# A nanobody against an ABM domain-containing protein

The target was an ABM domain-containing protein from Actinomycetota.

Target sequence: MFCVISQWTATEDLSDELEATVQNAFVPGIMALGAVSVHFVETDERSMQVVTVYPDEETANVAREKQEAIRAQAVDQMPVQYVGEVRGRVFANG

Starting nanobody, numbered sequentially: QVQLVESGGGLVQAEGSLRLSCLVSGDISDIFWMGWYRQAPGKQREFVARIYSNDYIQYADSVRGRFTISKDNSKKTLYLQMGSLQPEDTAVYYCRLWADGDYWGQGTQVTVSS

Predicted starting complex, target first:
Amino acid sequence: MFCVISQWTATEDLSDELEATVQNAFVPGIMALGAVSVHFVETDERSMQVVTVYPDEETANVAREKQEAIRAQAVDQMPVQYVGEVRGRVFANG
Amino acid sequence: QVQLVESGGGLVQAEGSLRLSCLVSGDISDIFWMGWYRQAPGKQREFVARIYSNDYIQYADSVRGRFTISKDNSKKTLYLQMGSLQPEDTAVYYCRLWADGDYWGQGTQVTVSS
């Protein structure tokens, strides 16, 4: 398994409507790229991480361009800013 | 090389209906969502409706219940069925597509007379 973790900040509090958009549109969009799971995690006030788990590094690499396009449109629709990402092999999991 | 061509705009009387079409040329398989925006004279461009690749749909409150967005993937076409039209719906309507980038059509004029 291979993981992509992106860091985000929000310039405003996210509304219930925006959270519903994430759940109903963005989650399925990322899962369609071949992810095993994706989690949108509030790590602090107006700070978030998106944890995307792929079955292997090849799937994550193939998905990279499309995942970046989905991120760009999140910036267009929502009061959020992309900070960066880290990528790595999942060496232990439950 | 993705291009969006709107059609179906025109002049219609209040309470009338129009169907807008947006033909997409290029590879449609990368589309995350397609949608409609509009710009009335002297106003900012505003969201009207959006349909995601998984068929999740969103409407602006001002059009909910009167407009219906749909797509036909085999024809690479996005539709907006506009019903119960009012003079305040007068605007240039733009097709928008988000995929590997952000794409806009040139717009089609809709004019609703009283």
């Amino acid at each position: 398994m291979f993981c992509v973790i992106s860091q985000w900040t929000a310039t405003e509090d996210l509304s219930d409507e925006l959270e519903a958009t994430v759940q109903n549109a963005f989650v399925p969009g990322i899962m369609a790229l071949g992810a095993v799971s994706v989690h949108f995690v509030e790590t602090d006030e107006r700070s978030m991480q998106v944890v995307t788990v792929y079955p292997d590094e090849e799937t994550a690499n193939v998905a990279r361009e499309k995942q970046e396009a989905i991120r760009a449109q999140a910036v267009d629709q929502m009061p959020v800013q992309y900070v960066g990402e880290v990528r790595g092999r999942v060496f232990a999991n439950g | 090389q993705v291009q969006l061509v709107e059609s179906g705009g025109g002049l219609v009387q209040a309470e009338g209906s129009l169907r807008l079409s947006c033909l997409v040329s290029g590879d449609i398989s990368d589309i995350f969502w397609m949608g409609w925006y509009r710009q009335a004279p002297g106003k900012q461009r505003e969201f009207v409706a959006r349909i995601y690749s998984n068929d999740y749909i969103q409407y602006a409150d001002s059009v909910r219940g009167r407009f219906t967005i749909s797509k036909d993937n085999s024809k690479k076409t996005l539709y907006l069925q506009m019903g119960s039209l009012q003079p305040e719906d007068t605007a240039v309507y733009y097709c928008r597509l988000w995929a590997d980038g952000d794409y806009w059509g040139q717009g089609t004029q809709v004019t609703v007379s009283s």

All structures and binding effects described here were computed, and none was measured.

## Around target Gln73 and Gln77

Trial 1 checked Arg50Tyr/Ala99Trp in silico, and it looked like a downgrade from the starting design, the initial baseline. Binder Arg50, in CDR2, had hydrogen-bonded to target Gln77, while Ala99, in CDR3, had only grazed target Ala69. The variant could not be placed reliably, so neither substitution could be singled out.

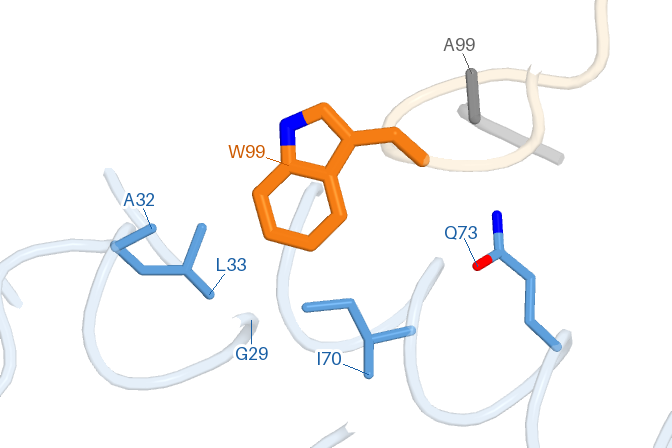
Ala99Trp near target Leu33, Ile70 and Gln73, with the old side chain gray, the new one orange and target residues blue. Throughout, dashed lines are the polar contacts of just the one model drawn; some don't hold up in repeat predictions, and the text doesn't count them.

For Phe32Ile, in trial 2, the model expected binding to hold. The CDR1 phenylalanine had rested against target Ala25, Phe26, Ile70 and Gln73. Isoleucine kept Ile70 and Gln73 and reached Ala69 instead of Ala25 and Phe26, while binder Trp33 lost its packing against Gln73. A branched hydrophobe apparently sufficed here, but the baseline stayed.

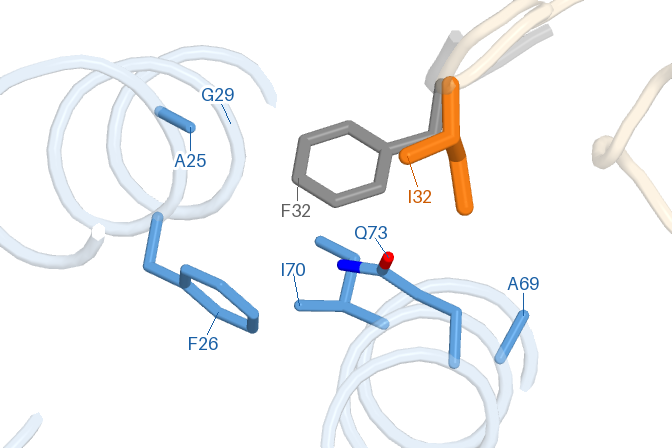
Phe32Ile among target Ala25, Phe26, Ala69, Ile70 and Gln73.

In trial 3, the model indicated that Tyr52Phe weakened the interface. This CDR2 tyrosine had lain against target Ala25 and hydrogen-bonded to Gln77. Removing just its hydroxyl left no dependable binding geometry, suggesting that the hydrogen bond helped position the loop.

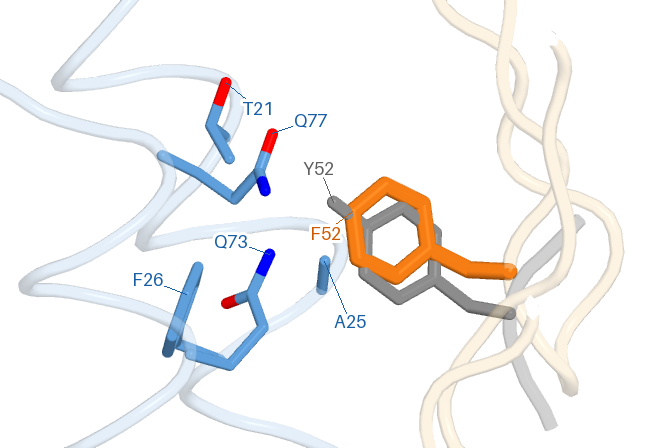
Tyr52Phe near target Ala25 and Gln77.

The prediction for trial 4, Asp30Glu/Tyr52Val, was far worse. Binder Asp30, in CDR1, had formed a salt bridge with target Lys66, and glutamate preserved the charge. Valine offered neither tyrosine's ring nor its hydroxyl, making it the likelier cause, although the variant's uncertain placement left this open.

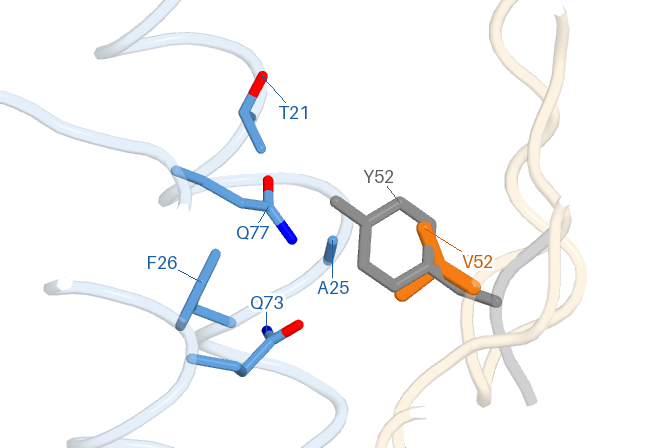
Tyr52Val, laid onto the earlier design's pose, near target Ala25 and Gln77.

## The rim of the site

Trial 5 compared Arg50Gly/Asn54Arg with the baseline, and it computed as much poorer. Glycine removed the side chain that had engaged target Gln77. Arginine replaced a compact CDR2 residue that had hydrogen-bonded to the backbone of target Asn24. No convincing complex emerged, and either change could have been responsible.

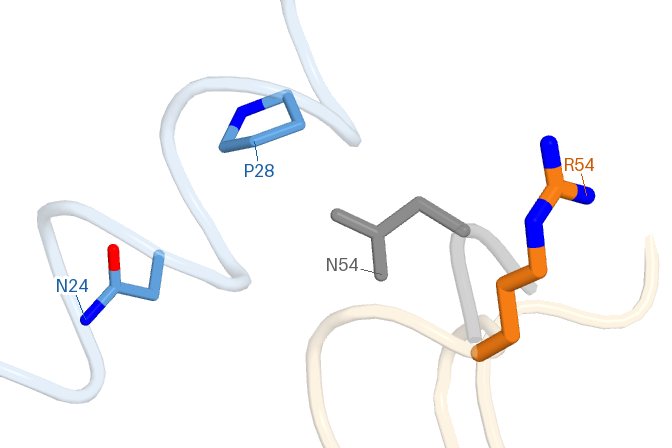
Asn54Arg, laid onto the earlier design's pose, beside target Asn24 and Pro28.

Checked in silico, Asn54Ser/Trp98Phe looked like a large upgrade in trial 6. Serine retained the hydrogen bond to target Asn24's backbone and also nestled against Pro28. In CDR3, Trp98 had hydrogen-bonded to the backbone of target Ala69 and contacted Ala72, Gln73 and Asp76, whereas phenylalanine simply lay against Ala69 and Gln73. Binder Tyr56 gained contact with target Thr21.

The smaller side chains may have let the loops sit more comfortably, but their contributions were not separated. Both entered the baseline.

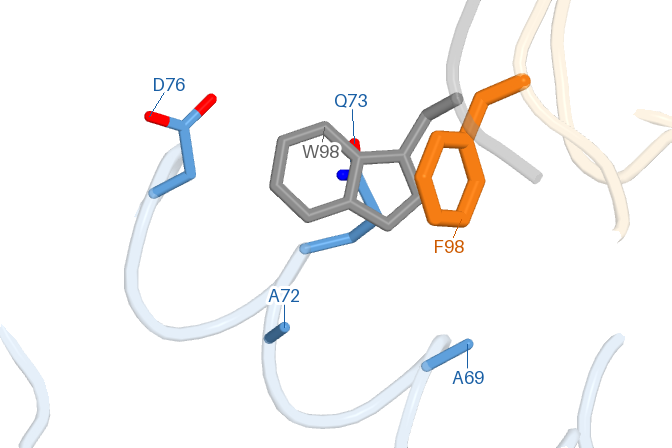
Trp98Phe beside target Ala69, Ala72, Gln73 and Asp76.

For Asp30Trp, in trial 7, the model expected binding to rise. The salt bridge to target Lys66 gave way to tryptophan contacts with Leu33, Lys66 and Ile70. Covering nonpolar surface, which includes lysine's hydrocarbon stem, was plausibly worth more than the ion pair. Elsewhere, binder Tyr56 reached target Ala25 as Phe32 left it, and framework Arg64 formed a salt bridge with target Glu17. Trp30 was carried forward.

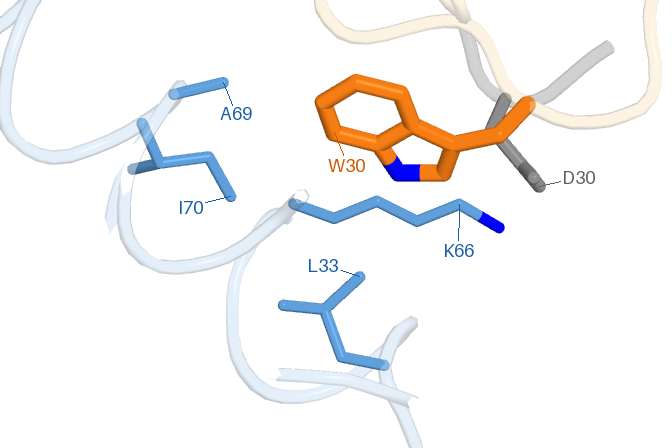
Asp30Trp against target Leu33, Lys66, Ala69 and Ile70.

According to the model, Ser54Thr weakened the interface in trial 8. Threonine kept serine's contacts with target Asn24 and Pro28, so these did not explain the decline. However, binder Phe32 lost touch with target Gly29, and Tyr56 with Ala25. The extra methyl group may have nudged the binder out of its close fit.

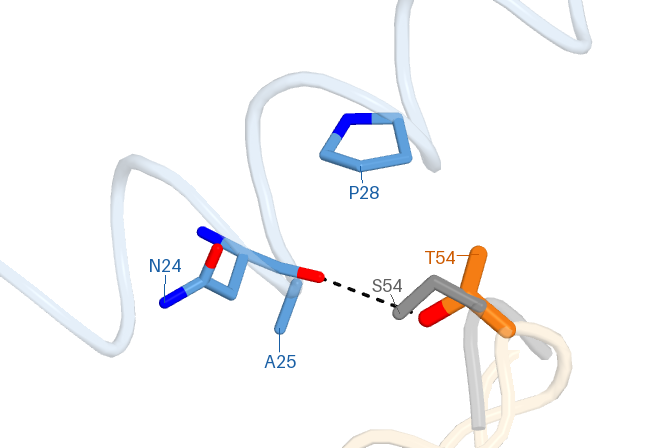
Ser54Thr beside target Asn24, Ala25 and Pro28.

## The centre of the site and the CDR2 loop

Trial 9, Phe32Met, could be summed up as far worse in prediction. In this baseline, the ring touched target Phe26, Gly29, Ile70 and Gln73, but methionine held only Phe26 and Ile70. Binder Tyr56 also lost target Ala25, and the Arg64 salt bridge disappeared. Since isoleucine had been tolerated in the starting design, the problem was perhaps methionine's slender, flexible shape rather than the loss of aromaticity.

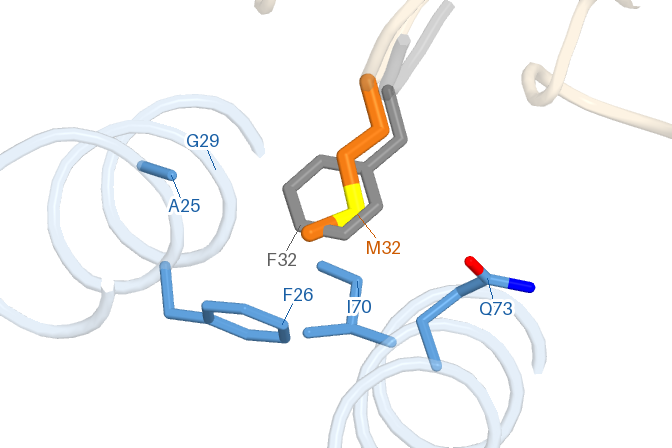
Phe32Met among target Phe26, Gly29, Ile70 and Gln73.

Trial 10 set Arg50Tyr alone against the baseline, and its computed binding was far poorer. Arginine and tyrosine both leaned on target Gln77, so the contacts did not account for the drop. Arginine's charge or flexible hydrogen-bonding reach may have mattered.

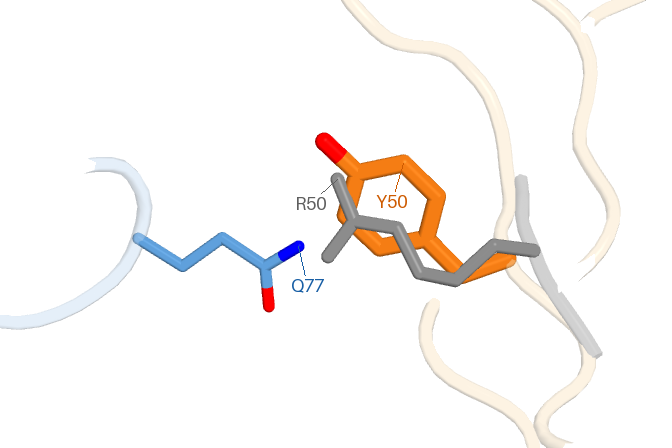
Arg50Tyr next to target Gln77.

Trial 11 checked Arg50Asp/Tyr52Asn in silico, and it looked like a severe downgrade. Both original residues had engaged target Gln77, and Tyr52 had also covered Ala25. The variant found no reliable placement. Its shorter polar side chains probably could not span the same gap, and aspartate also reversed a charge.

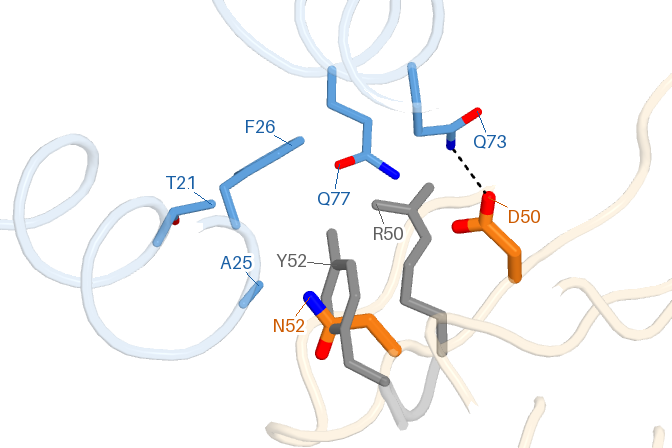
Arg50Asp/Tyr52Asn near target Ala25, Gln73 and Gln77.

For Ser54Lys, in trial 12, the model expected binding to fall sharply. Lysine made no lasting contact with the target, giving up serine's hold on Asn24 and Pro28. Binder Phe32 regained target Ala25 and Tyr56 hydrogen-bonded to Thr21, but the Arg64 salt bridge was lost. A long, charged chain seemed ill-suited to a position so near the target backbone.

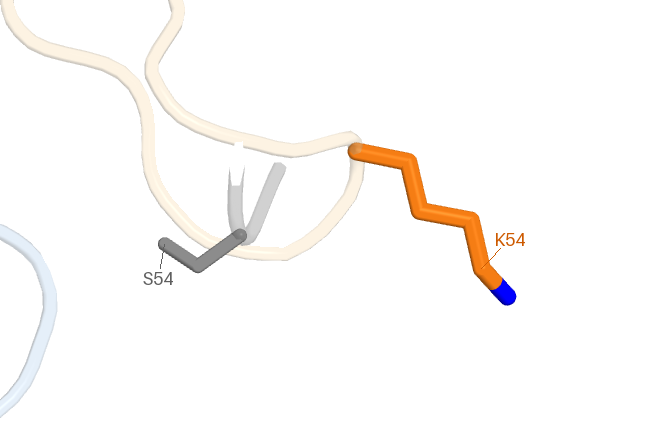
Ser54Lys, with the old binder laid onto the new pose and no target residue close enough to draw.

In trial 13, the model indicated that Tyr52Ile greatly weakened the interface. The variant had no trustworthy orientation on the target. Isoleucine was hydrophobic, but presumably could neither reproduce the ring's fit against target Ala25 nor replace the hydrogen bond to Gln77.

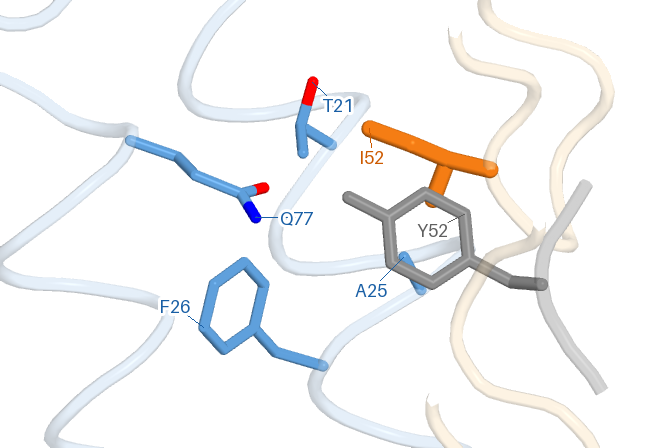
Tyr52Ile near target Ala25, Phe26 and Gln77.

## Along the target surface from Thr21 to Gly29

In short, the forecast for trial 14, Tyr52Leu/Tyr56Pro, was far worse. The binder adopted a different pose, with Leu52 meeting target Pro28, Met31 and Ala32 instead of Ala25 and Gln77. Tyr56, also in CDR2, had covered target Thr21, Asn24 and Ala25, whereas proline made no persistent contact. Losing both rings probably removed the support for the original orientation, and proline may also have distorted the loop.

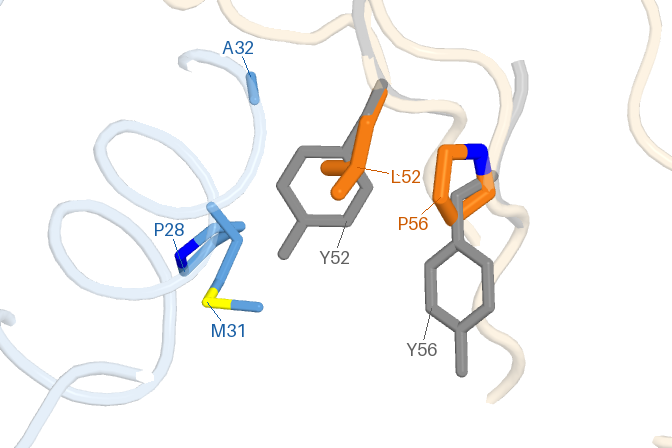
Tyr52Leu/Tyr56Pro, with the old binder laid onto the new pose, near target Pro28, Met31 and Ala32.

Against the baseline, Phe32Tyr/Arg50Asn computed as much weaker in trial 15. Tyr32 kept target Gly29 and Ile70 but lost Phe26 and Gln73. Asn50 merely brushed Gln73 and Gln77, where arginine had rested firmly on Gln77. Binder Tyr52 gained a hydrogen bond to target Gln73, while Tyr56 lost Ala25. A hydroxyl in a largely nonpolar patch and a shorter reach at position 50 were both plausible causes.

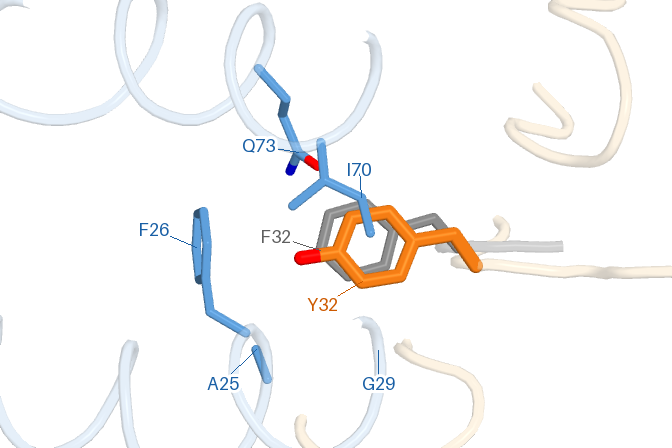
Phe32Tyr among target Phe26, Gly29, Ile70 and Gln73.

Checked in silico, Gln58Asn looked like an upgrade in trial 16. This CDR2 position hydrogen-bonded to target Thr21 both before and after the substitution. Binder Tyr52 gained contacts with target Thr21 and Phe26, and Trp30 with Ala69. An amide one methylene shorter may have drawn the surfaces closer while preserving the bond. Asn58 joined the baseline.

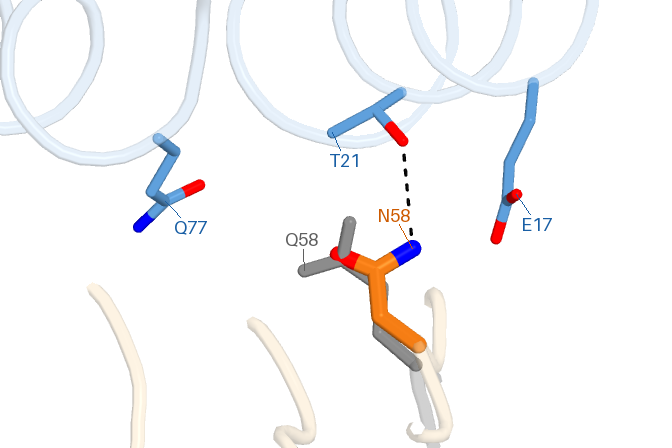
Gln58Asn near target Glu17, Thr21 and Gln77.

## The interface as a whole

The best design carried Asp30Trp/Asn54Ser/Gln58Asn/Trp98Phe. It was predicted to bind far better than the starting nanobody, with a confidently modelled interface.

Final sequence: QVQLVESGGGLVQAEGSLRLSCLVSGDISWIFWMGWYRQAPGKQREFVARIYSSDYINYADSVRGRFTISKDNSKKTLYLQMGSLQPEDTAVYYCRLFADGDYWGQGTQVTVSS

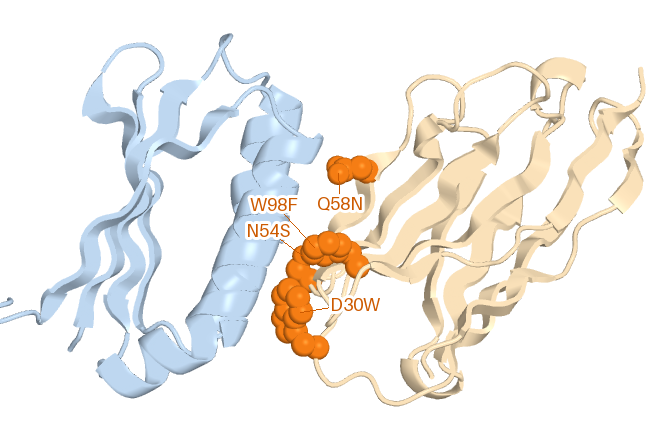
The final complex, with the target pale blue, the binder pale orange and side chains that differ from the start as orange spheres.

On this helical target surface, the predictions favored substantial hydrophobic side chains in CDR1: Trp30 over target Leu33, Lys66, Ala69 and Ile70, and Phe32 against Phe26, Gly29, Ile70 and Gln73. Isoleucine was tolerated at position 32 in the starting design, whereas methionine later fared badly. In CDR2, they favored Arg50 and Tyr52, both hydrogen-bonded to target Gln77. Every variant that replaced either did worse, even when only tyrosine's hydroxyl was removed.

Around these anchors, the models preferred short polar residues, with Ser54 at the backbone of target Asn24 and Asn58 at Thr21. Binder Tyr56 covered target Ala20, Thr21, Asn24 and Ala25, Trp33 hydrogen-bonded to Gln73, and Phe98 lay against Ala69 and Gln73, although none was varied alone. Framework Arg64 paired with target Glu17, while binder Asp61 placed a like charge near that glutamate, an untested possible liability.

The predictions argued most clearly against removing the arginine or tyrosine facing target Gln77, putting methionine at position 32, and replacing Ser54 with a branched or long, charged side chain.